# Substitutions in a minibinder against an ankyrin repeat protein

The target was an ankyrin repeat protein from Cymbomonas tetramitiformis, or possibly one domain of it.

Target sequence: MLRYAMTFTHARVPYQLLILTASLDRVDILKLTLPAGRPNALTQQRMCGLTAKHNGVKCLSYLRENGYAWDTSTAVGAARFGSHECLDYALTHGCPRDEEAITRTATQAEHLDCLKCALKHGCQLSEQIREQLRMFQVDEDNPCDVYLRTLF

Starting binder, 64 residues: MEEEEEELSEEEKEIRLEELLQRVFRLLEKVIELAEKGDEDIKKAEEEFKKAIQEYYEVWDQLQ

This is the structural model for those sequences.
């Protein structure tokens, strides 16, 4: 499989294939589609971020086990898109953290599981959220706002 | 004689891209299966994959 994948991936594949592969969390397909040569760090970071956005937690783990670089966009993207399994993985494995962006985007996107995950990992609430709480503002249609109110 | 082409709308091109992406994915699944069996038909599946990728980019380029 690995030997064949190295030969096969000389074909240029569209990034939408990575999105579909991550959405289905198909590591076996991922292995076939990875470029034969190591891509540059920016491309690696984009691949990790796209994988995290689409909650491909096994795929993300595989990229990390193979040394693919990641940056703050991986955890932030997972939070924005409701990918709480990837968020948990990223925060457990030392993904660079923009903690305020993580809590802000999870709350704005109304992904309660991601907000809970971020708080479990000790992420700081964004200044926007802290100001909202100080002003006793709750959007009753936003489950994150309702949840935060119960904590304070 | 070359057959007449009808240009697809943007919506039709997007649908075609999704169809081609799904076909590419299924061909990759077939490649995995054939490789595990050591089946010589893997070369045929590889050629079909390359063709599907080429068609994907031809349609993609029309949308850019």
């Amino acid at each position: 499989m690995l030997r064949y994948a190295m030969t096969f991936t000389h074909a240029r594949v569209p990034y939408q294939l990575l999105i579909l592969t991550a959405s289905l969390d198909r590591v076996d397909i991922l292995k076939l589609t990875l470029p034969a040569g190591r891509p540059n760090a920016l491309t690696q970071q984009r691949m990790c971020g796209l994988t995290a956005k689409h909650n491909g937690v096994k795929c993300l783990s595989y990229l990390r086990e193979n040394g693919y670089a990641w940056d703050t966009s991986t955890a932030v993207g997972a939070a924005r898109f409701g990918s709480h399994e990837c968020l948990d993985y990223a925060l457990t494995h030392g993904c660079p953290r923009d903690e305020e962006a993580i809590t802000r985007t999870a709350t704005q996107a109304e992904h309660l599981d991601c907000l809970k995950c971020a708080l479990k990992h000790g992420c700081q609430l964004s200044e926007q959220i802290r100001e909202q709480l100080r002003m006793f503002q709750v959007d009753e249609d936003n489950p994150c706002d309702v949840y935060l109110r119960t904590l304070f | 004689m070359e057959e007449e082409e009808e240009e697809l709308s943007e919506e039709e091109k997007e649908i075609r891209l999704e169809e081609l992406l799904q076909r590419v994915f299924r061909l990759l699944e077939k490649v995995i299966e054939l490789a595990e069996k050591g089946d010589e038909d893997i070369k045929k599946a590889e050629e079909e994959f390359k063709k599907a990728i080429q068609e994907y980019y031809e349609v993609w380029d029309q949308l850019q």

Every structure and outcome here reflects a computed view of the interface, not a laboratory measurement.

## p.Glu29Phe and p.Tyr56Ile

In the starting binder, Glu29 formed a salt bridge with target Arg26, while Tyr56 lay against target Pro14 and hydrogen-bonded to Gln16. The bottom line was much poorer predicted binding. The variant could not be placed reliably, perhaps because neither hydrophobic replacement could supply the original polar interaction.

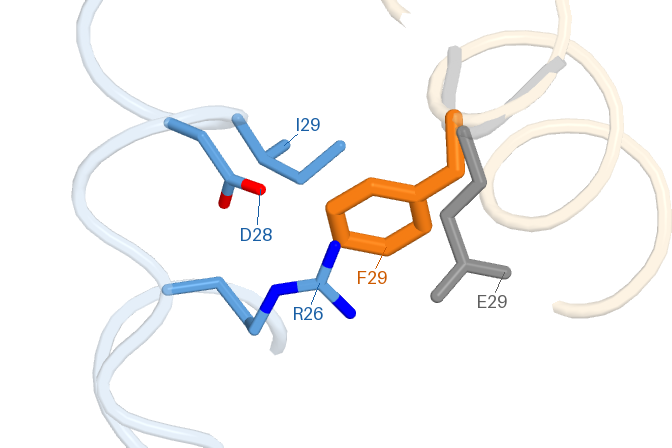
Binder p.Glu29Phe near target Arg26, Asp28 and Ile29, with the old side chain gray, the new one orange and target residues blue. The close-ups each come from a single predicted structure, whose polar contacts are dashed; the text goes by what most predictions agree on, which may be fewer bonds.

## p.Leu21Phe, p.Glu46Lys and p.Phe49Leu

Binder Leu21 nestled against target Gln16, Leu17 and Leu20, and both Glu46 and Phe49 touched target Phe8. Predicted binding moved sharply downward. No dependable complex emerged, leaving added bulk at 21, charge reversal at 46 and the lost ring at 49 all possible causes.

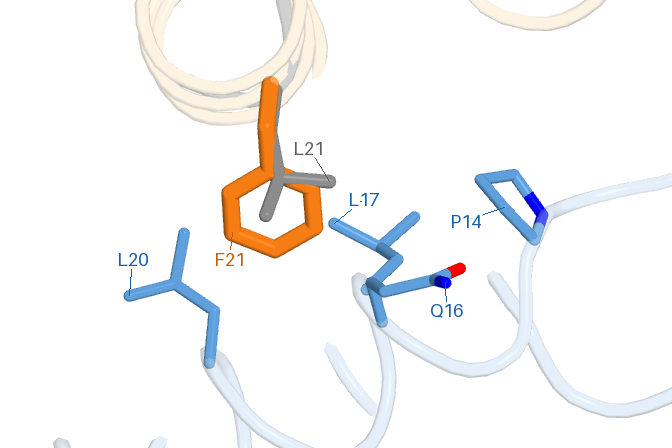
Binder p.Leu21Phe beside target Gln16, Leu17 and Leu20.

## p.Phe25Leu, p.Ile42Tyr and p.Glu46Tyr

Binder Phe25 spanned target Leu17, Leu20, Thr21, Leu24, Arg26 and Ile29; Ile42 met target Tyr4, and Glu46 met Phe8. In the prediction, this variant badly underperformed the starting design. Its placement was uncertain. Leucine may have underfilled that broad, mostly hydrophobic patch, though either tyrosine could also have interfered.

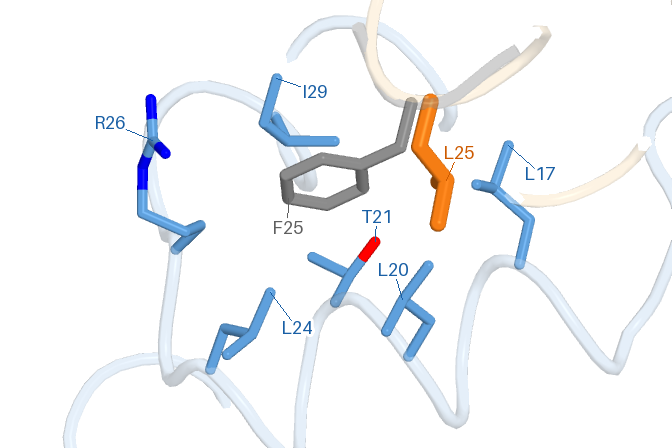
Binder p.Phe25Leu among target Leu17, Leu20, Thr21, Leu24 and Ile29.

## p.Lys50Tyr and p.Gln54Asp

Binder Lys50 and Gln54, both on helix 3, had no persistent contact with the target. The variant was predicted to bind more tightly and became the current lead. Tyr50 hydrogen-bonded to the backbone of target Thr7 and rested against Phe8 and Ala11, while Asp54 stayed clear. A ring tipped with a hydroxyl plausibly suited this loop's mix of hydrophobic side chains and available backbone, although the substitutions were not tested separately.

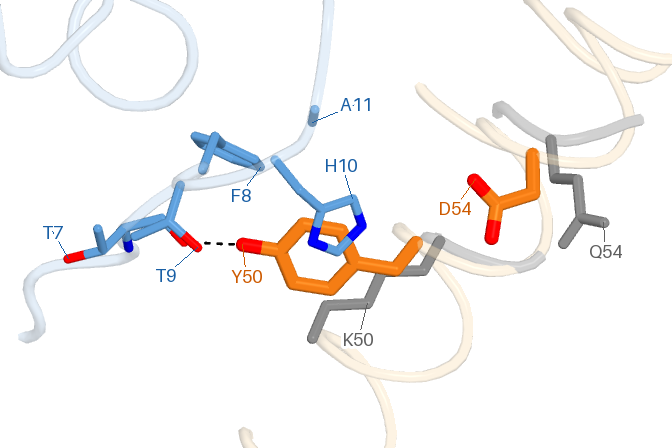
Binder p.Lys50Tyr and p.Gln54Asp with the target stretch from Thr7 to Ala11.

## p.Phe25Tyr and p.Glu29Val

Binder Phe25 covered the patch around target Leu20, Leu24 and Ile29, and Glu29 paired with target Arg26. Modelled with the target, the variant seemed a far weaker binder than the current lead. It found no trustworthy orientation. Burying a hydroxyl among hydrophobic residues could have been costly, as could losing the salt bridge.

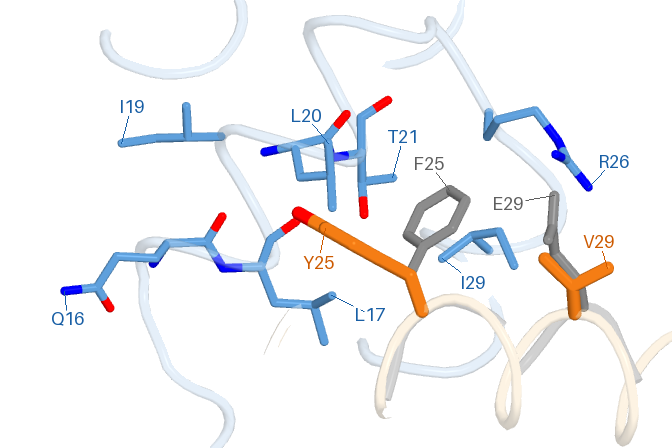
Binder p.Phe25Tyr and p.Glu29Val near target Leu20, Thr21, Arg26 and Ile29.

## p.Asp41Glu, p.Ile42Val and p.Trp60Asp

Binder Asp41 had no regular partner, Ile42 touched target Tyr4, and Trp60 only grazed target Tyr15 and Gln16. On balance, predicted binding was about unchanged, and the current lead stayed. Val42 still reached Tyr4, Glu41 and Asp60 made no lasting contacts, and binder Tyr57 gained a hydrogen bond to the target Val13 backbone. Valine apparently sufficed at 42, and the tryptophan seemed to contribute little in this design.

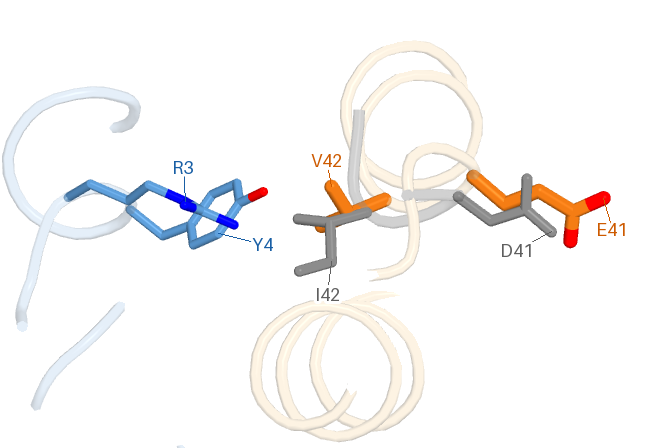
Binder p.Ile42Val and p.Asp41Glu with target Arg3 and Tyr4.

## p.Glu47Arg, p.Ile53Leu and p.Tyr57Asn

Binder Glu47 did not engage the target, Ile53 touched target Pro14, and Tyr57 lay across target Arg12 and Pro14, hydrogen-bonding to the Arg12 backbone. Predicted binding moved upward, making this variant the current lead.

Arg47 remained unengaged, Leu53 kept Pro14, and Asn57 kept both interactions with Arg12 but gave up Pro14. Binder Tyr56 and Trp60 now pressed against target Gln16, and binder Asp61 formed a salt bridge with target Arg12. The smaller asparagine may have let this end of helix 3 settle closer, but its role was not isolated.

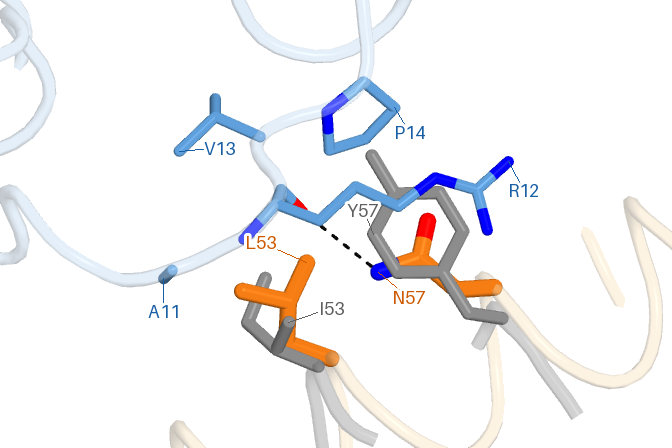
Binder p.Tyr57Asn and p.Ile53Leu beside target Arg12, Val13 and Pro14.

## p.Leu28Met, p.Glu29Phe and p.Tyr50His

Binder Leu28 sat against target Leu17 and Ile29, Glu29 paired with target Arg26, and Tyr50 touched target Ala11. The variant was computed to fall far short of the current lead. No binding mode was convincing. Removing Glu29 again accompanied a steep decline, consistent with a useful salt bridge, though flexible methionine or shorter histidine might also have fitted poorly.

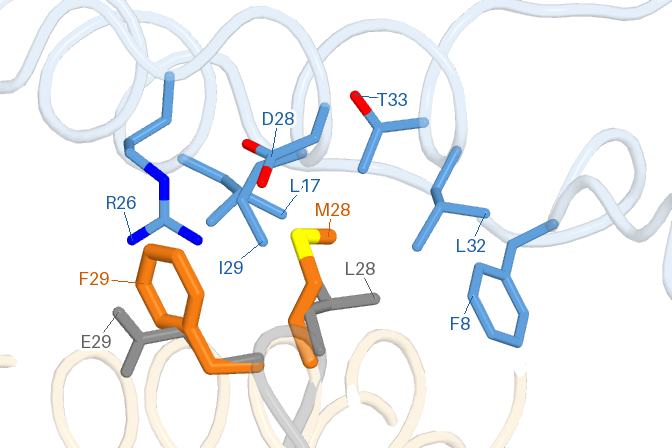
Binder p.Leu28Met and p.Glu29Phe near target Leu17, Arg26 and Ile29.

## p.Glu46Gln and p.Leu53Thr

Binder Glu46 rested on target Met6, and Leu53 on target Pro14. The variant was expected to bind much less tightly than the current lead. Gln46 shifted to target Thr7 and Phe8, while Thr53 merely brushed Ala11, Arg12 and Pro14. Binder Phe25 traded target Thr21 and Arg26 for Leu17. Threonine was probably too short and polar to cover the proline, although the lost charge at 46 may also have mattered.

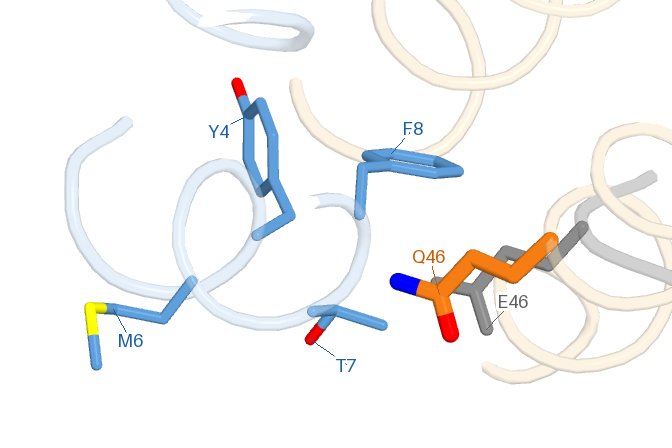
Binder p.Glu46Gln with target Tyr4, Met6, Thr7 and Phe8.

## p.Phe25Arg and p.Leu28Phe

Binder Phe25 contacted target Leu20, Thr21, Leu24, Arg26 and Ile29, with binder Leu28 alongside on Leu17 and Ile29. In the model, the variant looked a much weaker binder. Its position was unresolved. Arginine would have brought charge into a hydrophobic patch bordered by another arginine, and phenylalanine may have crowded position 28.

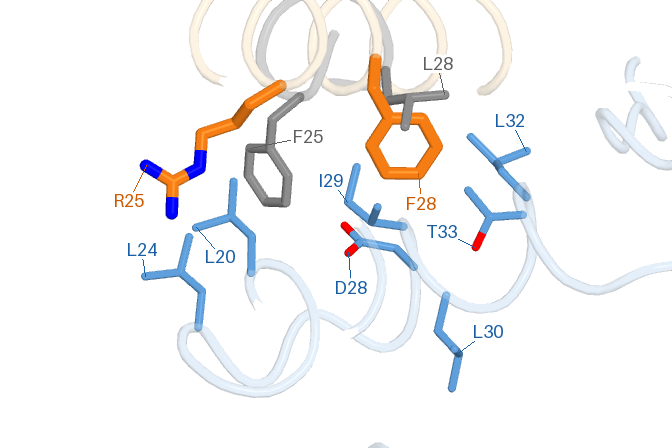
Binder p.Leu28Phe and p.Phe25Arg near target Leu20, Leu24, Ile29 and Leu32.

## p.Arg23Leu, p.Ile32Arg and p.Phe49Tyr

Binder Arg23 had no stable target contact, Ile32 lay against target Asp28, Ile29 and Leu32, and Phe49 touched target Phe8. The net result was much poorer predicted binding. The variant did not dock convincingly. Despite the nearby aspartate, arginine at 32 was a plausible culprit, since it replaced a hydrophobic partner for the target's isoleucine and leucine.

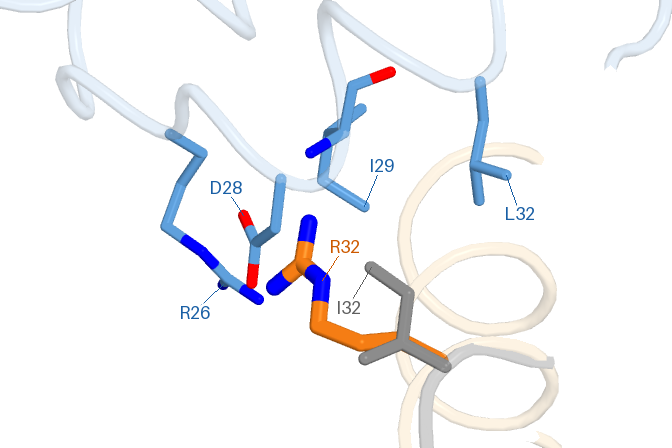
Binder p.Ile32Arg near target Asp28, Ile29 and Leu32.

## p.Gln22Leu and p.Leu53Arg

Binder Gln22 just skimmed target Leu20, while Leu53 covered target Pro14. Computed binding dropped steeply from the current lead. No reliable arrangement was found. As with threonine, a polar residue at 53 probably suited the proline poorly, here with possible repulsion from target Arg12.

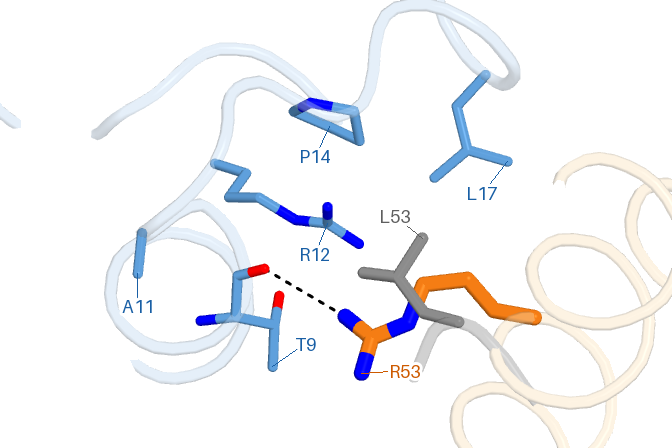
Binder p.Leu53Arg near target Ala11, Arg12 and Pro14.

## p.Phe49Leu, p.Trp60Phe and p.Asp61Glu

Binder Phe49 touched target Phe8, Trp60 leaned on target Tyr15 and Gln16, and Asp61 formed a salt bridge with target Arg12. The variant was predicted to perform far below the current lead. Its docking was too uncertain to explain the loss from such conservative substitutions. Leucine at 49 had now appeared in both this and an earlier decline, hinting that a ring mattered there.

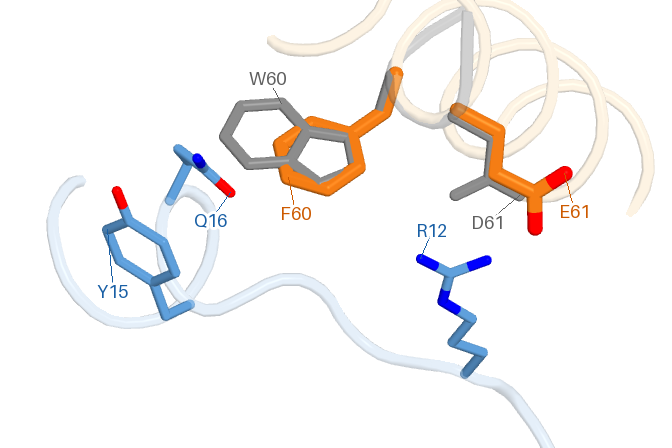
Binder p.Trp60Phe and p.Asp61Glu near target Arg12, Tyr15 and Gln16.

## p.Ile42Val, p.Phe49Tyr and p.Glu55Met

Binder Ile42 met target Tyr4, Phe49 met target Phe8, and Glu55 had no consistent partner. This variant was predicted to bind more tightly and took over as the current lead.

Val42 kept Tyr4, Tyr49 now lay against target Met6, and Met55 stayed unengaged. Binder Glu46 gained a hydrogen bond to the target Thr7 backbone, while binder Glu29 lost its packing against target Arg26 but kept the salt bridge. Since Val42 had appeared in a neutral variant, a better fit of the target loop around Tyr49 and Glu46 was a reasonable, unproven explanation. It also suggested that Tyr49 had not caused the decline seen with p.Arg23Leu and p.Ile32Arg.

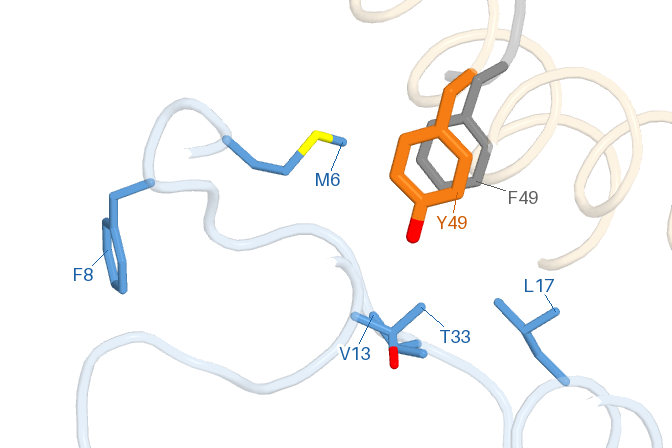
Binder p.Phe49Tyr with target Met6, Phe8 and Val13.

## p.Leu28Val, p.Val42Met and p.Glu46His

Binder Leu28 touched target Leu17, Ile29 and Leu32, Val42 touched target Tyr4, and Glu46 hydrogen-bonded to target Tyr4 and Thr7 while resting on Met6. The modelled variant appeared a far weaker binder than the current lead.

The shorter Val28 no longer reached Leu17, and Met42 and His46 only grazed target Met1 and Ala5, respectively. Binder Leu53 picked up target Ala11, but binder Phe25 lost target Thr21 and binder Tyr49 lost Met6. Without glutamate's hydrogen bonds, the target's N-terminal loop may have slipped just as the helical contact thinned.

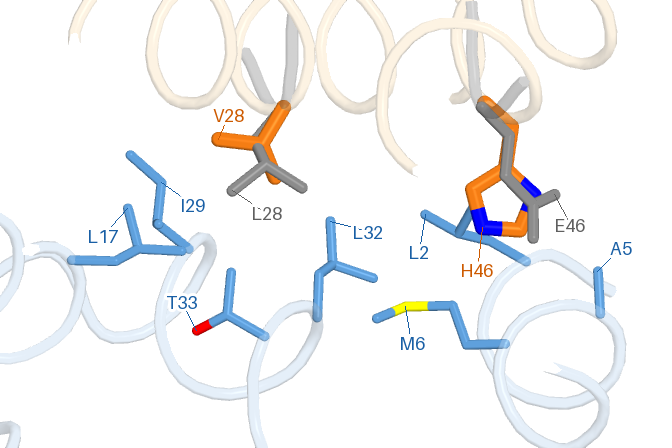
Binder p.Leu28Val and p.Glu46His with target Ala5, Leu17, Ile29 and Leu32.

## p.Ile32Asp, p.Tyr49Val and p.Tyr50Lys

Binder Ile32 contacted target Asp28, Ile29 and Leu32, Tyr49 lay on target Met6, and Tyr50 hydrogen-bonded to the target Thr7 backbone. Overall, predicted binding was much poorer. The complex was poorly defined. Aspartate at 32 would have faced hydrophobic side chains and a like charge, while the loop lost both its tyrosine partners.

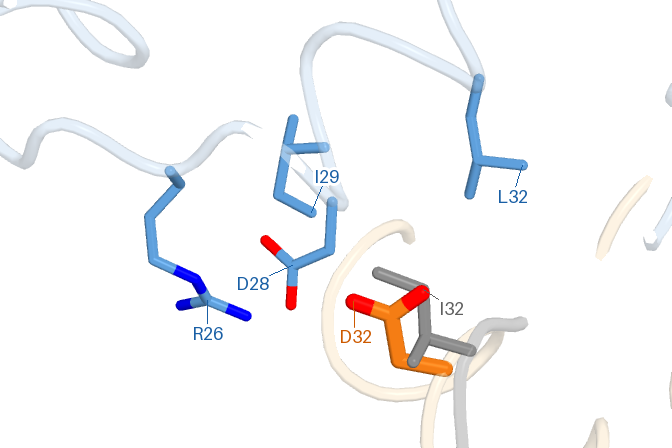
Binder p.Ile32Asp near target Asp28, Ile29 and Leu32.

## p.Ala35Ser, p.Tyr50Gln and p.Asn57Tyr

Binder Ala35 touched target Tyr4, Tyr50 bonded to the target Thr7 backbone, and Asn57 contacted target Arg12 and hydrogen-bonded to its backbone. Predicted binding moved downward, and the current lead was retained.

Ser35 and Gln50 both disengaged. Tyr57 kept the Arg12 interactions and regained target Pro14. Binder Leu28 added target Thr33, but binder Phe25 lost target Thr21 and binder Tyr56 lost its packing on target Gln16. The recovered proline contact apparently did not offset the losses.

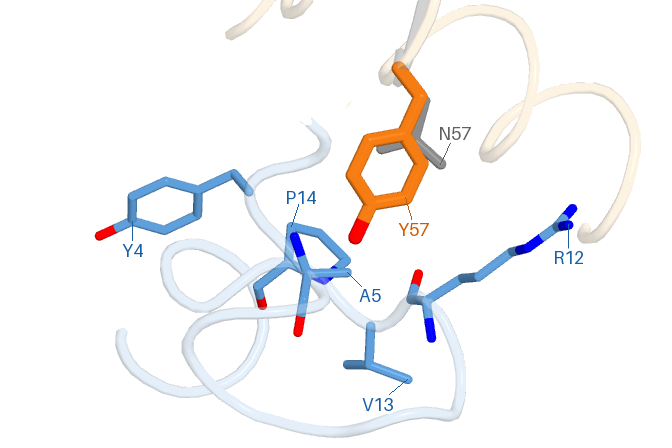
Binder p.Asn57Tyr beside target Arg12, Val13 and Pro14.

## The resulting design and the target's preferences

The best design carried p.Ile42Val, p.Glu47Arg, p.Phe49Tyr, p.Lys50Tyr, p.Ile53Leu, p.Gln54Asp, p.Glu55Met and p.Tyr57Asn, all on helix 3. Its predicted binding was far better than the starting binder's, with a confidently modelled interface.

Final sequence: MEEEEEELSEEEKEIRLEELLQRVFRLLEKVIELAEKGDEDVKKAEREYYKALDMYNEVWDQLQ

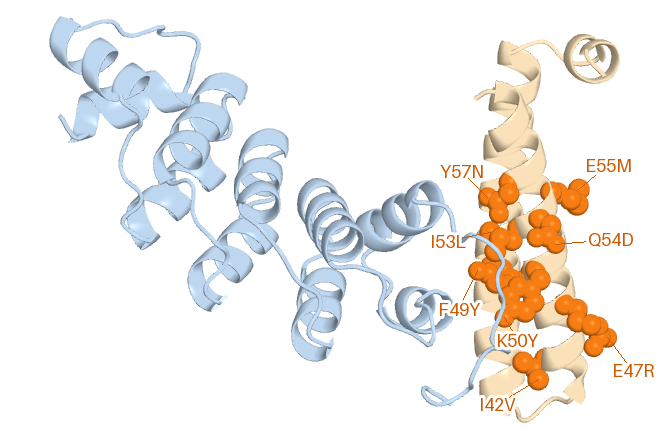
The whole final complex, with the target pale blue, the binder pale orange and side chains differing from the start as orange spheres.

Because substitutions always came in groups, individual preferences remained inferences. On binder helix 2, the predictions favored keeping hydrophobic Leu21, Val24, Phe25, Leu28 and Ile32 against the target surface formed by Leu17, Leu20, Leu24, Ile29 and Leu32, with acidic Glu29 facing target Arg26.

Against the target's loops, they favored compact hydrophobic Val31, Ala35 and Val42 around target Tyr4, Glu46 and Tyr50 hydrogen-bonding to target Thr7, and aromatic Tyr49 on target Met6. Farther along, the favored design placed Leu53 on target Val13 and Pro14, Tyr56 and Trp60 on target Gln16, and small polar Asn57 and acidic Asp61 at target Arg12.

The predictions argued against charge at binder positions 25 and 32, polar residues at 53, reshaping Phe25 or Leu28, removing the acids at 29 and 46, and giving up the ring at 49 or the tyrosine at 50.